The target is a bacterial ribonuclease P protein component: MKATKDILKTLETIKKRAHFVAMNTGGKKWVAESLILQAMPSDTLTPESGKIEIGFTVTKKVGNAVIRNRIKRRLRAVAAEIIAPKAKKGYRYNVIGRLPALTADAEKLRSDLRWCLKRLDQLDT

The starting nanobody, numbered sequentially along its chain: QVQLVETGGGLVQAGGSLRLSCAASGSTSGILDMGWFRQAPGKEREFVATIIWSSDSTYYADSVKGRFTISRDNGKNMVYLQMHSLKPEDTAIYYCAAEVFDDQGPYPDTMYWGQGTQVTVSS

Modelled complex:
Amino acid sequence: MKATKDILKTLETIKKRAHFVAMNTGGKKWVAESLILQAMPSDTLTPESGKIEIGFTVTKKVGNAVIRNRIKRRLRAVAAEIIAPKAKKGYRYNVIGRLPALTADAEKLRSDLRWCLKRLDQLDT
Amino acid sequence: QVQLVETGGGLVQAGGSLRLSCAASGSTSGILDMGWFRQAPGKEREFVATIIWSSDSTYYADSVKGRFTISRDNGKNMVYLQMHSLKPEDTAIYYCAAEVFDDQGPYPDTMYWGQGTQVTVSS
Repeated sequence: MKATKDILKTLETIKKRAHFVAMNTGGKKWVAESLILQAMPSDTLTPESGKIEIGFTVTKKVGNAVIRNRIKRRLRAVAAEIIAPKAKKGYRYNVIGRLPALTADAEKLRSDLRWCLKRLDQLDT
Repeated sequence: QVQLVETGGGLVQAGGSLRLSCAASGSTSGILDMGWFRQAPGKEREFVATIIWSSDSTYYADSVKGRFTISRDNGKNMVYLQMHSLKPEDTAIYYCAAEVFDDQGPYPDTMYWGQGTQVTVSS
């Protein structure tokens, strides 16, 4: 991946469960076919930092650990490609894998994620 | 609350066909997709197929692609799994599953499950 260093500078992993819970109850969200995107302003990052916080959710009710890890792996790759360069900075994002994310091709995942960013007004312009 | 009821399971010879049906009732606004999982004795539940409510797009596990077809009635909360070229390895309890949008809980979606229907494929 030619942008690996830039991606590492941009993305910070969400580490606290409370931050995920806050997005479920108070953040903006958009449901696409293969995934759901949640977004809210970060309380620890500013837009001037050039950074975002990112998390990935696939609950146990979707499948076993193998299924969930496969979905997360695919979502991390797509998020590095789409969110890091294009999303508004200073925000916290959670990418929630739906069951179709297991078998949808990579372009479907990319298209759905771009659509969610557009619908949530989170594209950096 | 969404309730799911499966029908159509049974015993069939290898190479045969079966059609499973699933009816959804209750608070069915917010269904995002409906489909099927299966669980053989001593194994974990595995994905089989799902259909997306808004687009009718379909998704299949590799093990059933080309042999199984998922479909639904437009305007109804019914999903069907047409199974062809059945193999002994398809023997399992088949569960209907629905993903439902929930904007009030700690997670944005909830999975509901049926009671299951037995499919047995004899060699």

Nothing here is measured: the structures are modelled, and every effect on binding is a prediction drawn from how the modelled interface scores.

The first candidate, D109->I in CDR3, scores far above the starting design. The aspartate makes a backbone hydrogen bond with target K61, whereas the isoleucine lies against target I96 and R98. Elsewhere, binder F47 gains contact with target L102 and T103, and binder E99 hydrogen-bonds to the backbone of target L99. The likely explanation is that the surface around I96, on a target strand, suits a branched hydrocarbon better than a carboxylate, which is costly to take out of water. This candidate becomes the incumbent.

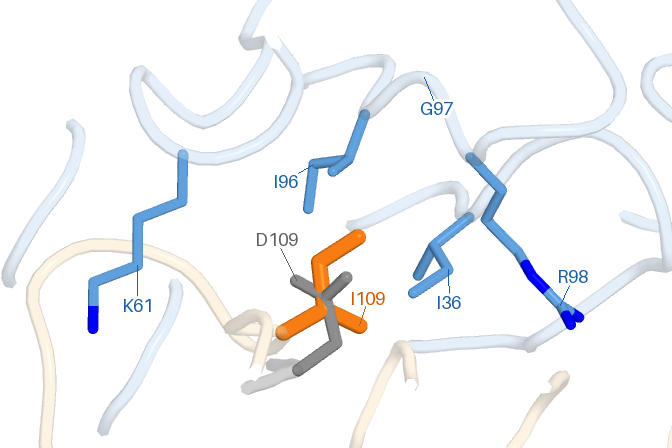
D109->I, with the old side chain in gray, the new one in orange and target residues, including K61, I96 and R98, in blue. Only one of the repeated predictions is pictured each time, with dashes for its possible hydrogen bonds; only those that persist from model to model count as bonds in the text.

With Y59->N in CDR2 and E99->G in CDR3, predicted affinity is much lower. In the incumbent, Y59 hydrogen-bonds to target E33 and rests on P100 and A104. Binder E99 lies along target R98 and L99, forming a salt bridge with the first and a backbone hydrogen bond with the second. The candidate cannot be placed reliably on the target. Losing either the aromatic ring or the acid could account for that, and the pair is dropped.

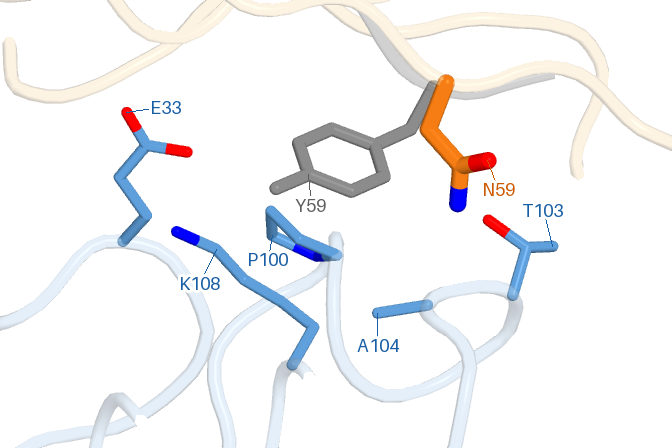
Y59->N near target E33, P100 and A104, with the variant overlaid on the earlier design's pose.

T50->V in CDR2 leaves predicted binding essentially unchanged. Valine has nearly the shape of threonine and sits on the same target residues, L99 and P100, so the hydroxyl appears dispensable. Binder I52 picks up target P100, while binder I109 and T110 lose their contacts with target R98 and K61, respectively. The incumbent keeps T50.

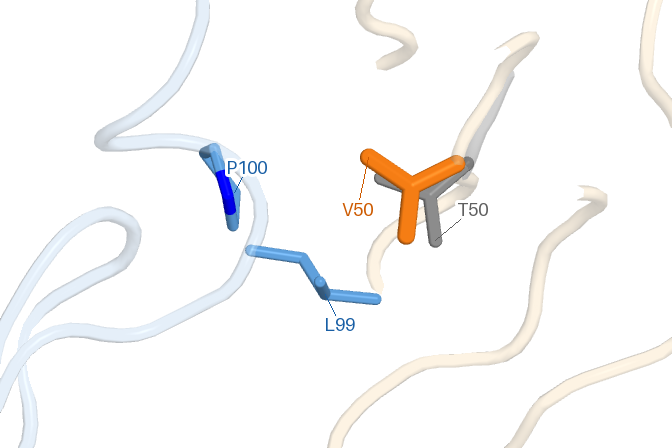
T50->V beside target L99 and P100.

Combining T50->M with T110->Q in CDR3 has a strongly negative predicted effect. Methionine still touches target L99 and P100, but glutamine does not keep the threonine's hydrogen bond to target K61. Binder Y107 and M111 also come away from target T57 and V62, although I52 and P108 gain contacts. The longer side chain at 50 may crowd the interface, or the change at 110 may unsettle CDR3. The pair does not separate these possibilities, and neither mutation is kept.

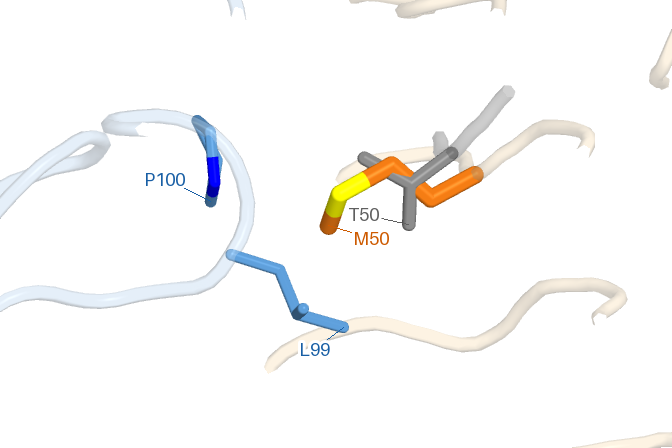
T50->M against target L99 and P100.

S55->Y in CDR2 together with D103->Y in CDR3 scores far below the incumbent. Binder S55 hydrogen-bonds to target E33, while the tyrosine only leans against it, plausibly covering a charge while depriving it of a partner. Position 103 stays peripheral: the aspartate grazes target K29, and the tyrosine brushes N24, T25 and K29. Binder CDR3 also loses contacts with target R98, K61 and V62. The lost bond to E33 is a reasonable suspect, though not an isolated one, and the incumbent stands.

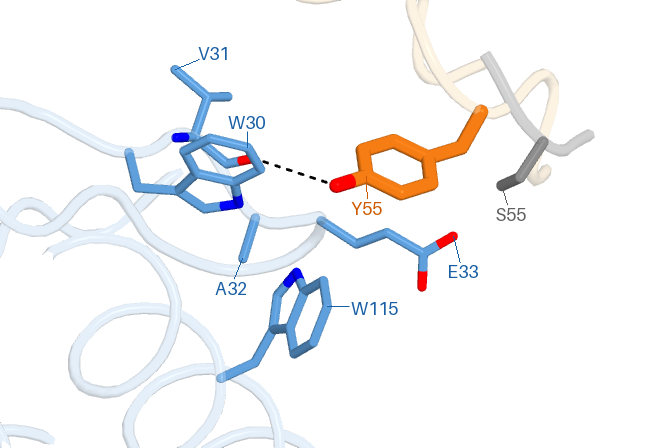
S55->Y near target W30, V31, A32 and E33.

Y59->E with F101->W in CDR3 is predicted to impair binding severely. No dependable binding mode emerges, so only the old contacts are known: binder Y59 with target E33, P100 and A104, and binder F101 with target K29. A glutamate at 59 would bring a negative charge close to E33, which should be unfavorable, but the bulkier tryptophan may contribute too. Both are discarded.

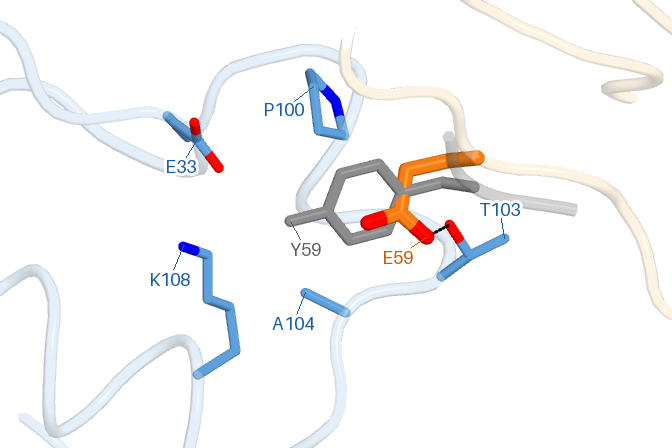
Y59->E near target E33, P100 and A104.

For Y59->R alone, predicted affinity is lower. Arginine retains the contacts with target P100 and A104 but not the hydrogen bond to E33, and no salt bridge replaces it despite the opposite charges. Binder S57 loses its own bond to E33 as well. This suggests that the site depends on geometry more than charge, with the rigid tyrosine covering a nonpolar patch while holding its hydroxyl where the glutamate can use it. Y59 stays.

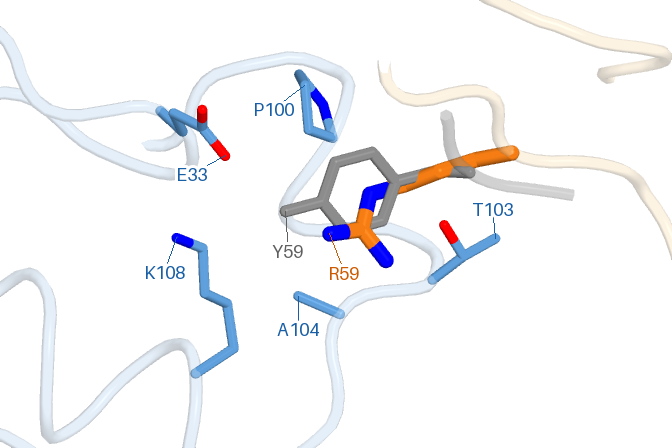
Y59->R beside target E33, P100 and A104.

D103->E scores about level with the incumbent. Either acid only skims target K29, so the extra methylene has little to act on. A new contact between binder Y59 and target E33 brings no evident benefit, and the mutation is not carried forward.

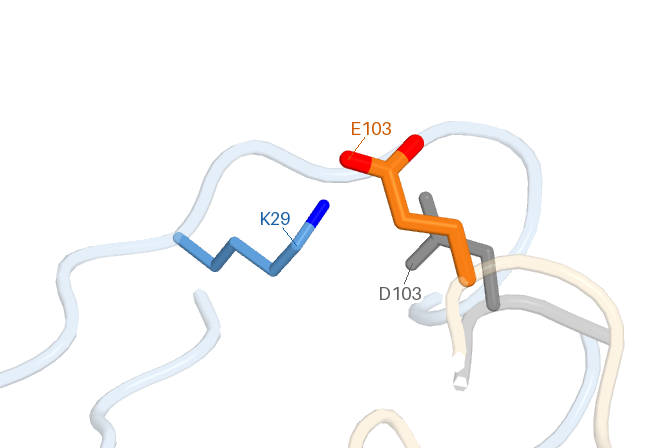
D103->E near target K29.

The predicted effect of D33->R in CDR1 with G105->S in CDR3 is strongly negative. In the incumbent, binder D33 forms a salt bridge with target R98, and G105 makes a backbone hydrogen bond with target N24. The candidate's position on the target is too uncertain to assign contacts. Facing R98 with another arginine would turn attraction into repulsion, which is the more obvious explanation, although the serine could also alter the loop. The incumbent is retained.

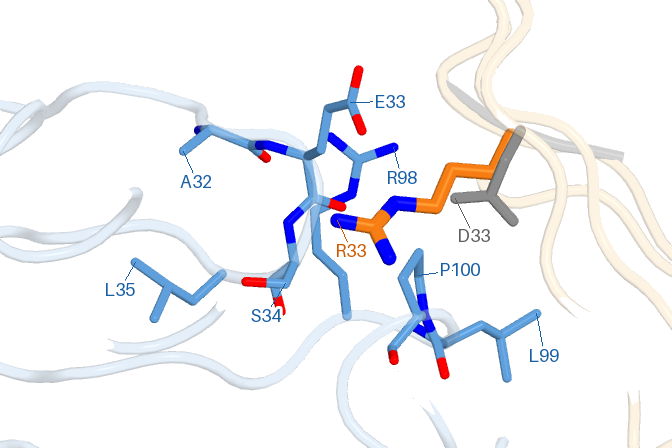
D33->R near target R98, L99 and P100, with the variant overlaid on the earlier design's pose.

G105->F makes no appreciable difference to predicted affinity. The backbone hydrogen bond to target N24 gives way to a contact between the ring and target T25, and framework residue E44 of the binder settles against target N64. Position 105 evidently has room for a large side chain, and the exchanged contacts may roughly cancel. The glycine remains.

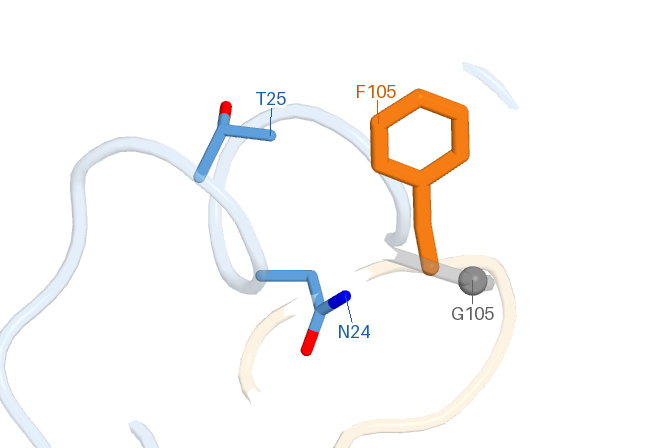
G105->F beside target N24 and T25.

Together, I52->V in CDR2 and Y107->N in CDR3 are predicted to improve binding. Valine keeps the isoleucine's contact with target E33, and asparagine touches both T57 and T59 of the target, where the tyrosine touches only T57. A small polar side chain may fit those threonines better, or the shorter valine may ease the fit around E33. The contact changes are too modest to say which matters. Both mutations enter the new incumbent.

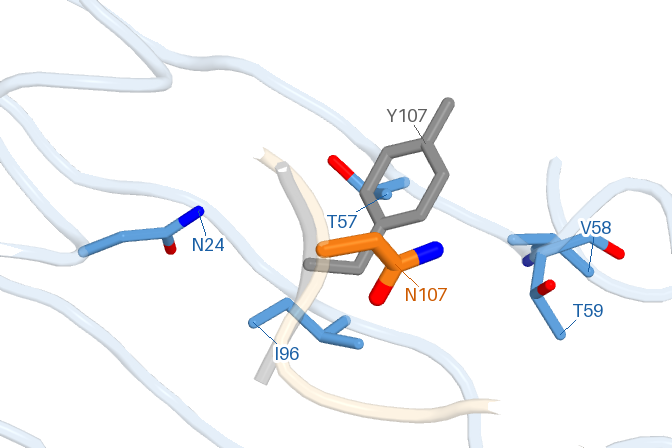
Y107->N near target N24, T57 and T59.

S57->R with Y59->D, both in CDR2, scores far below this incumbent. The original residues each hydrogen-bond to target E33, and the tyrosine also lies against E33, P100 and A104. The candidate yields no trustworthy arrangement of the complex. Aspartate offers neither a ring nor a hydrogen-bond donor and may repel E33, and the neighboring arginine evidently does not compensate. The result fits the earlier replacements of Y59, though S57->R may share the responsibility, and the pair is set aside.

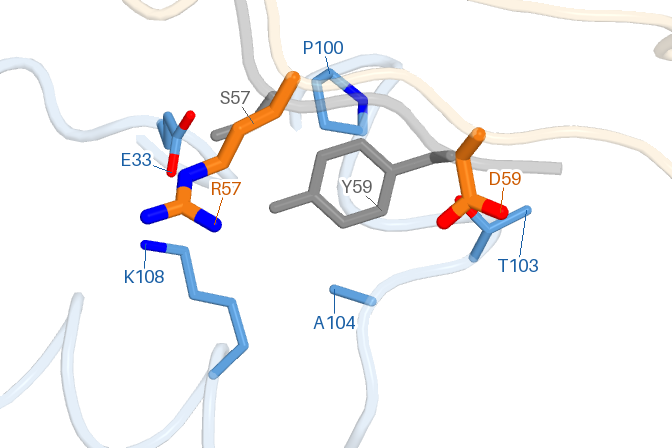
S57->R and Y59->D near target E33, P100 and A104.

Predicted affinity falls with E99->D. The aspartate still touches target L99 but loses the hydrogen bond to its backbone and the contact with target R98. In CDR3, binder P106 also gives up a backbone hydrogen bond to target N24, while P108 moves against that residue. Since the charge is unchanged, the glutamate's extra reach is probably what counts. E99 is kept.

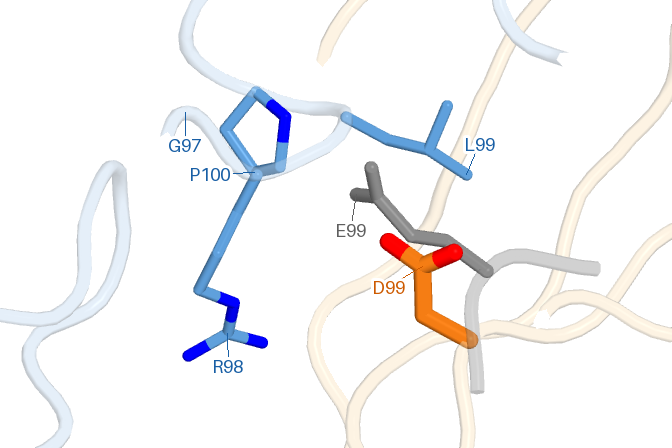
E99->D beside target R98, L99 and P100.

G105->H with P106->T has a roughly neutral predicted effect. Both original CDR3 residues make backbone hydrogen bonds with target N24, and both replacements merely brush it. Those bonds therefore seem to contribute little, in line with the tolerance of phenylalanine at 105. The incumbent is unchanged.

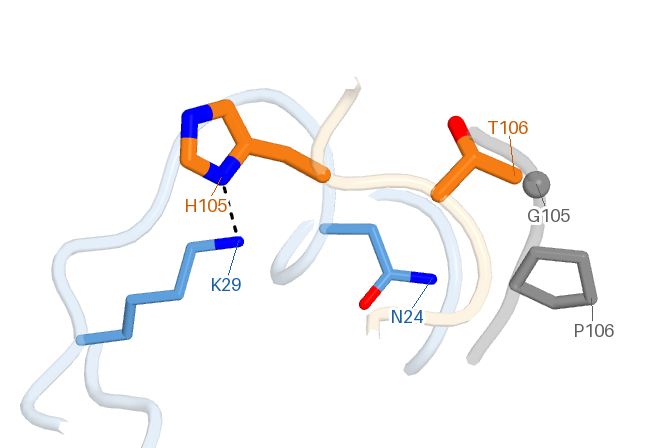
G105->H and P106->T near target N24 and K29, with the old binder overlaid on the new pose.

D103->R scores much the same as the incumbent. The faint contact with target K29 disappears, and binder F101 loses touch with target V31. That a charge reversal matters so little suggests position 103 mostly faces solvent. The mutation is not adopted.

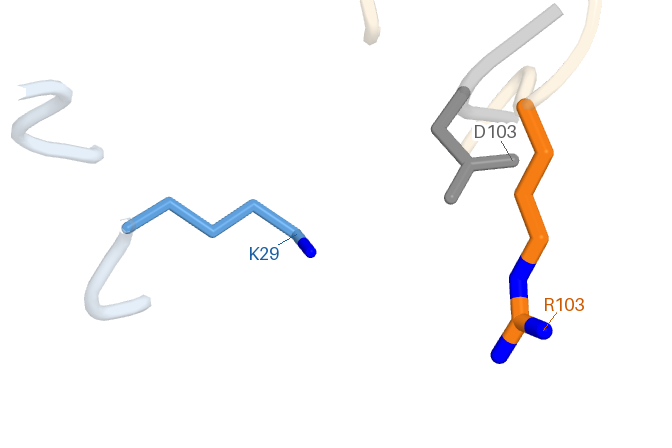
D103->R near target K29.

With F101->L and M111->I, both in CDR3, predicted affinity is higher. Leucine keeps the contact with target K29 but gives up the phenylalanine's contacts with V31 and I36. Isoleucine stays against target K61, trades V62 for L99 and adds a backbone hydrogen bond with K61. Its branched side chain may hold the backbone in a better position for that bond. The visible gains are at 111, but neither mutation is tested alone, and both pass into the new incumbent.

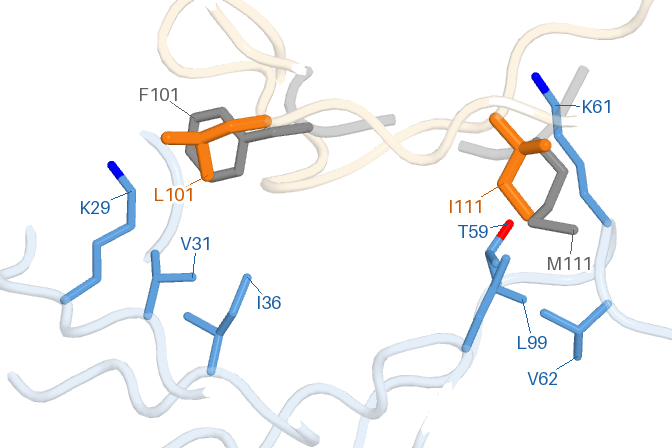
F101->L and M111->I among target K29, V31, I36, K61, V62 and L99.

D102->Q with T110->D in CDR3 leaves predicted binding about where it is. Neither residue at binder position 102 makes a lasting contact with the target. At 110, the hydrogen bond to target K61 becomes a salt bridge, and binder L101, I109 and I111 gain contacts with target V31, R98 and T59, respectively. These additions bring no net gain, perhaps because the cost of desolvating the charges offsets them. The incumbent stays.

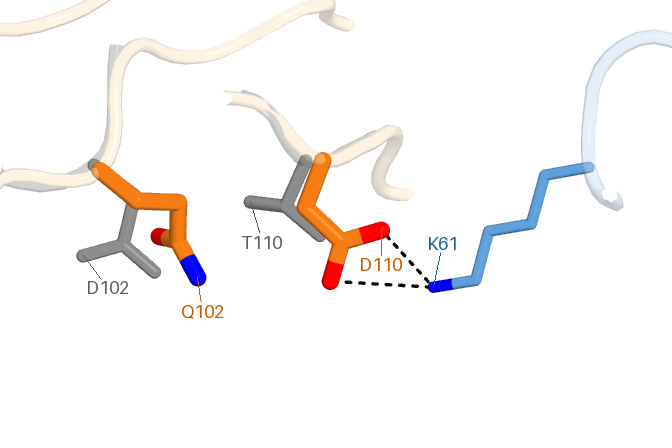
D102->Q and T110->D, shown with target K61.

The best design overall carries I52->V, F101->L, Y107->N, D109->I and M111->I. It scores far above the starting nanobody, and its interface is modelled with confidence.

Its sequence is: QVQLVETGGGLVQAGGSLRLSCAASGSTSGILDMGWFRQAPGKEREFVATIVWSSDSTYYADSVKGRFTISRDNGKNMVYLQMHSLKPEDTAIYYCAAEVLDDQGPNPITIYWGQGTQVTVSS

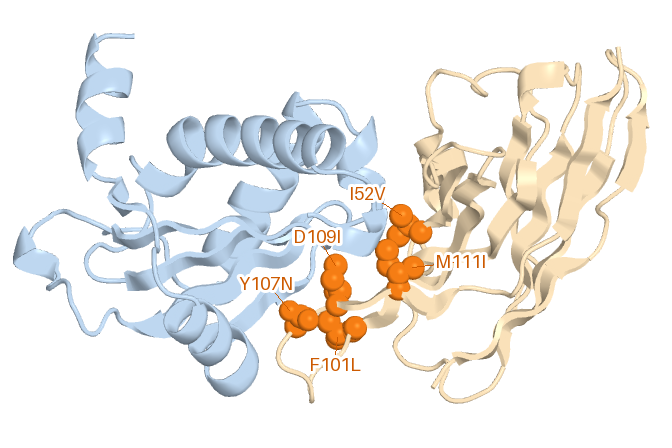
The final complex, with the target in pale blue, the binder in pale orange and the side chains that differ from the start as orange spheres.

The predictions favor a binder that combines nonpolar packing with accurately placed polar groups around target I96 to P100. Isoleucine at binder position 109, against target I96, is the only mutation shown to give a gain on its own. Binder D33 and E99 pair with target R98, and 99 appears to need the full length of glutamate. Target L99 and its neighbors are covered by binder F37, F47 and I111, with a small branched residue, threonine or valine, at 50.

At target E33, the predictions favor the hydroxyls of binder S55, S57 and Y59, with the tyrosine ring also covering target P100 and A104. Target K61 is met by the backbone and side chain of binder I111 and by a short polar residue at 110. The smaller side chains V52, N107 and L101 belong to favorable pairs, but their individual contributions are unknown.

The changes to avoid are replacing Y59, shortening E99 and, on the evidence of paired mutations only, putting a positive charge at binder 33 or larger side chains at 50, 55 and 57. Binder positions 102, 103, 105 and 106 each tolerate some substitution, but offer no predicted gain in the variants tried.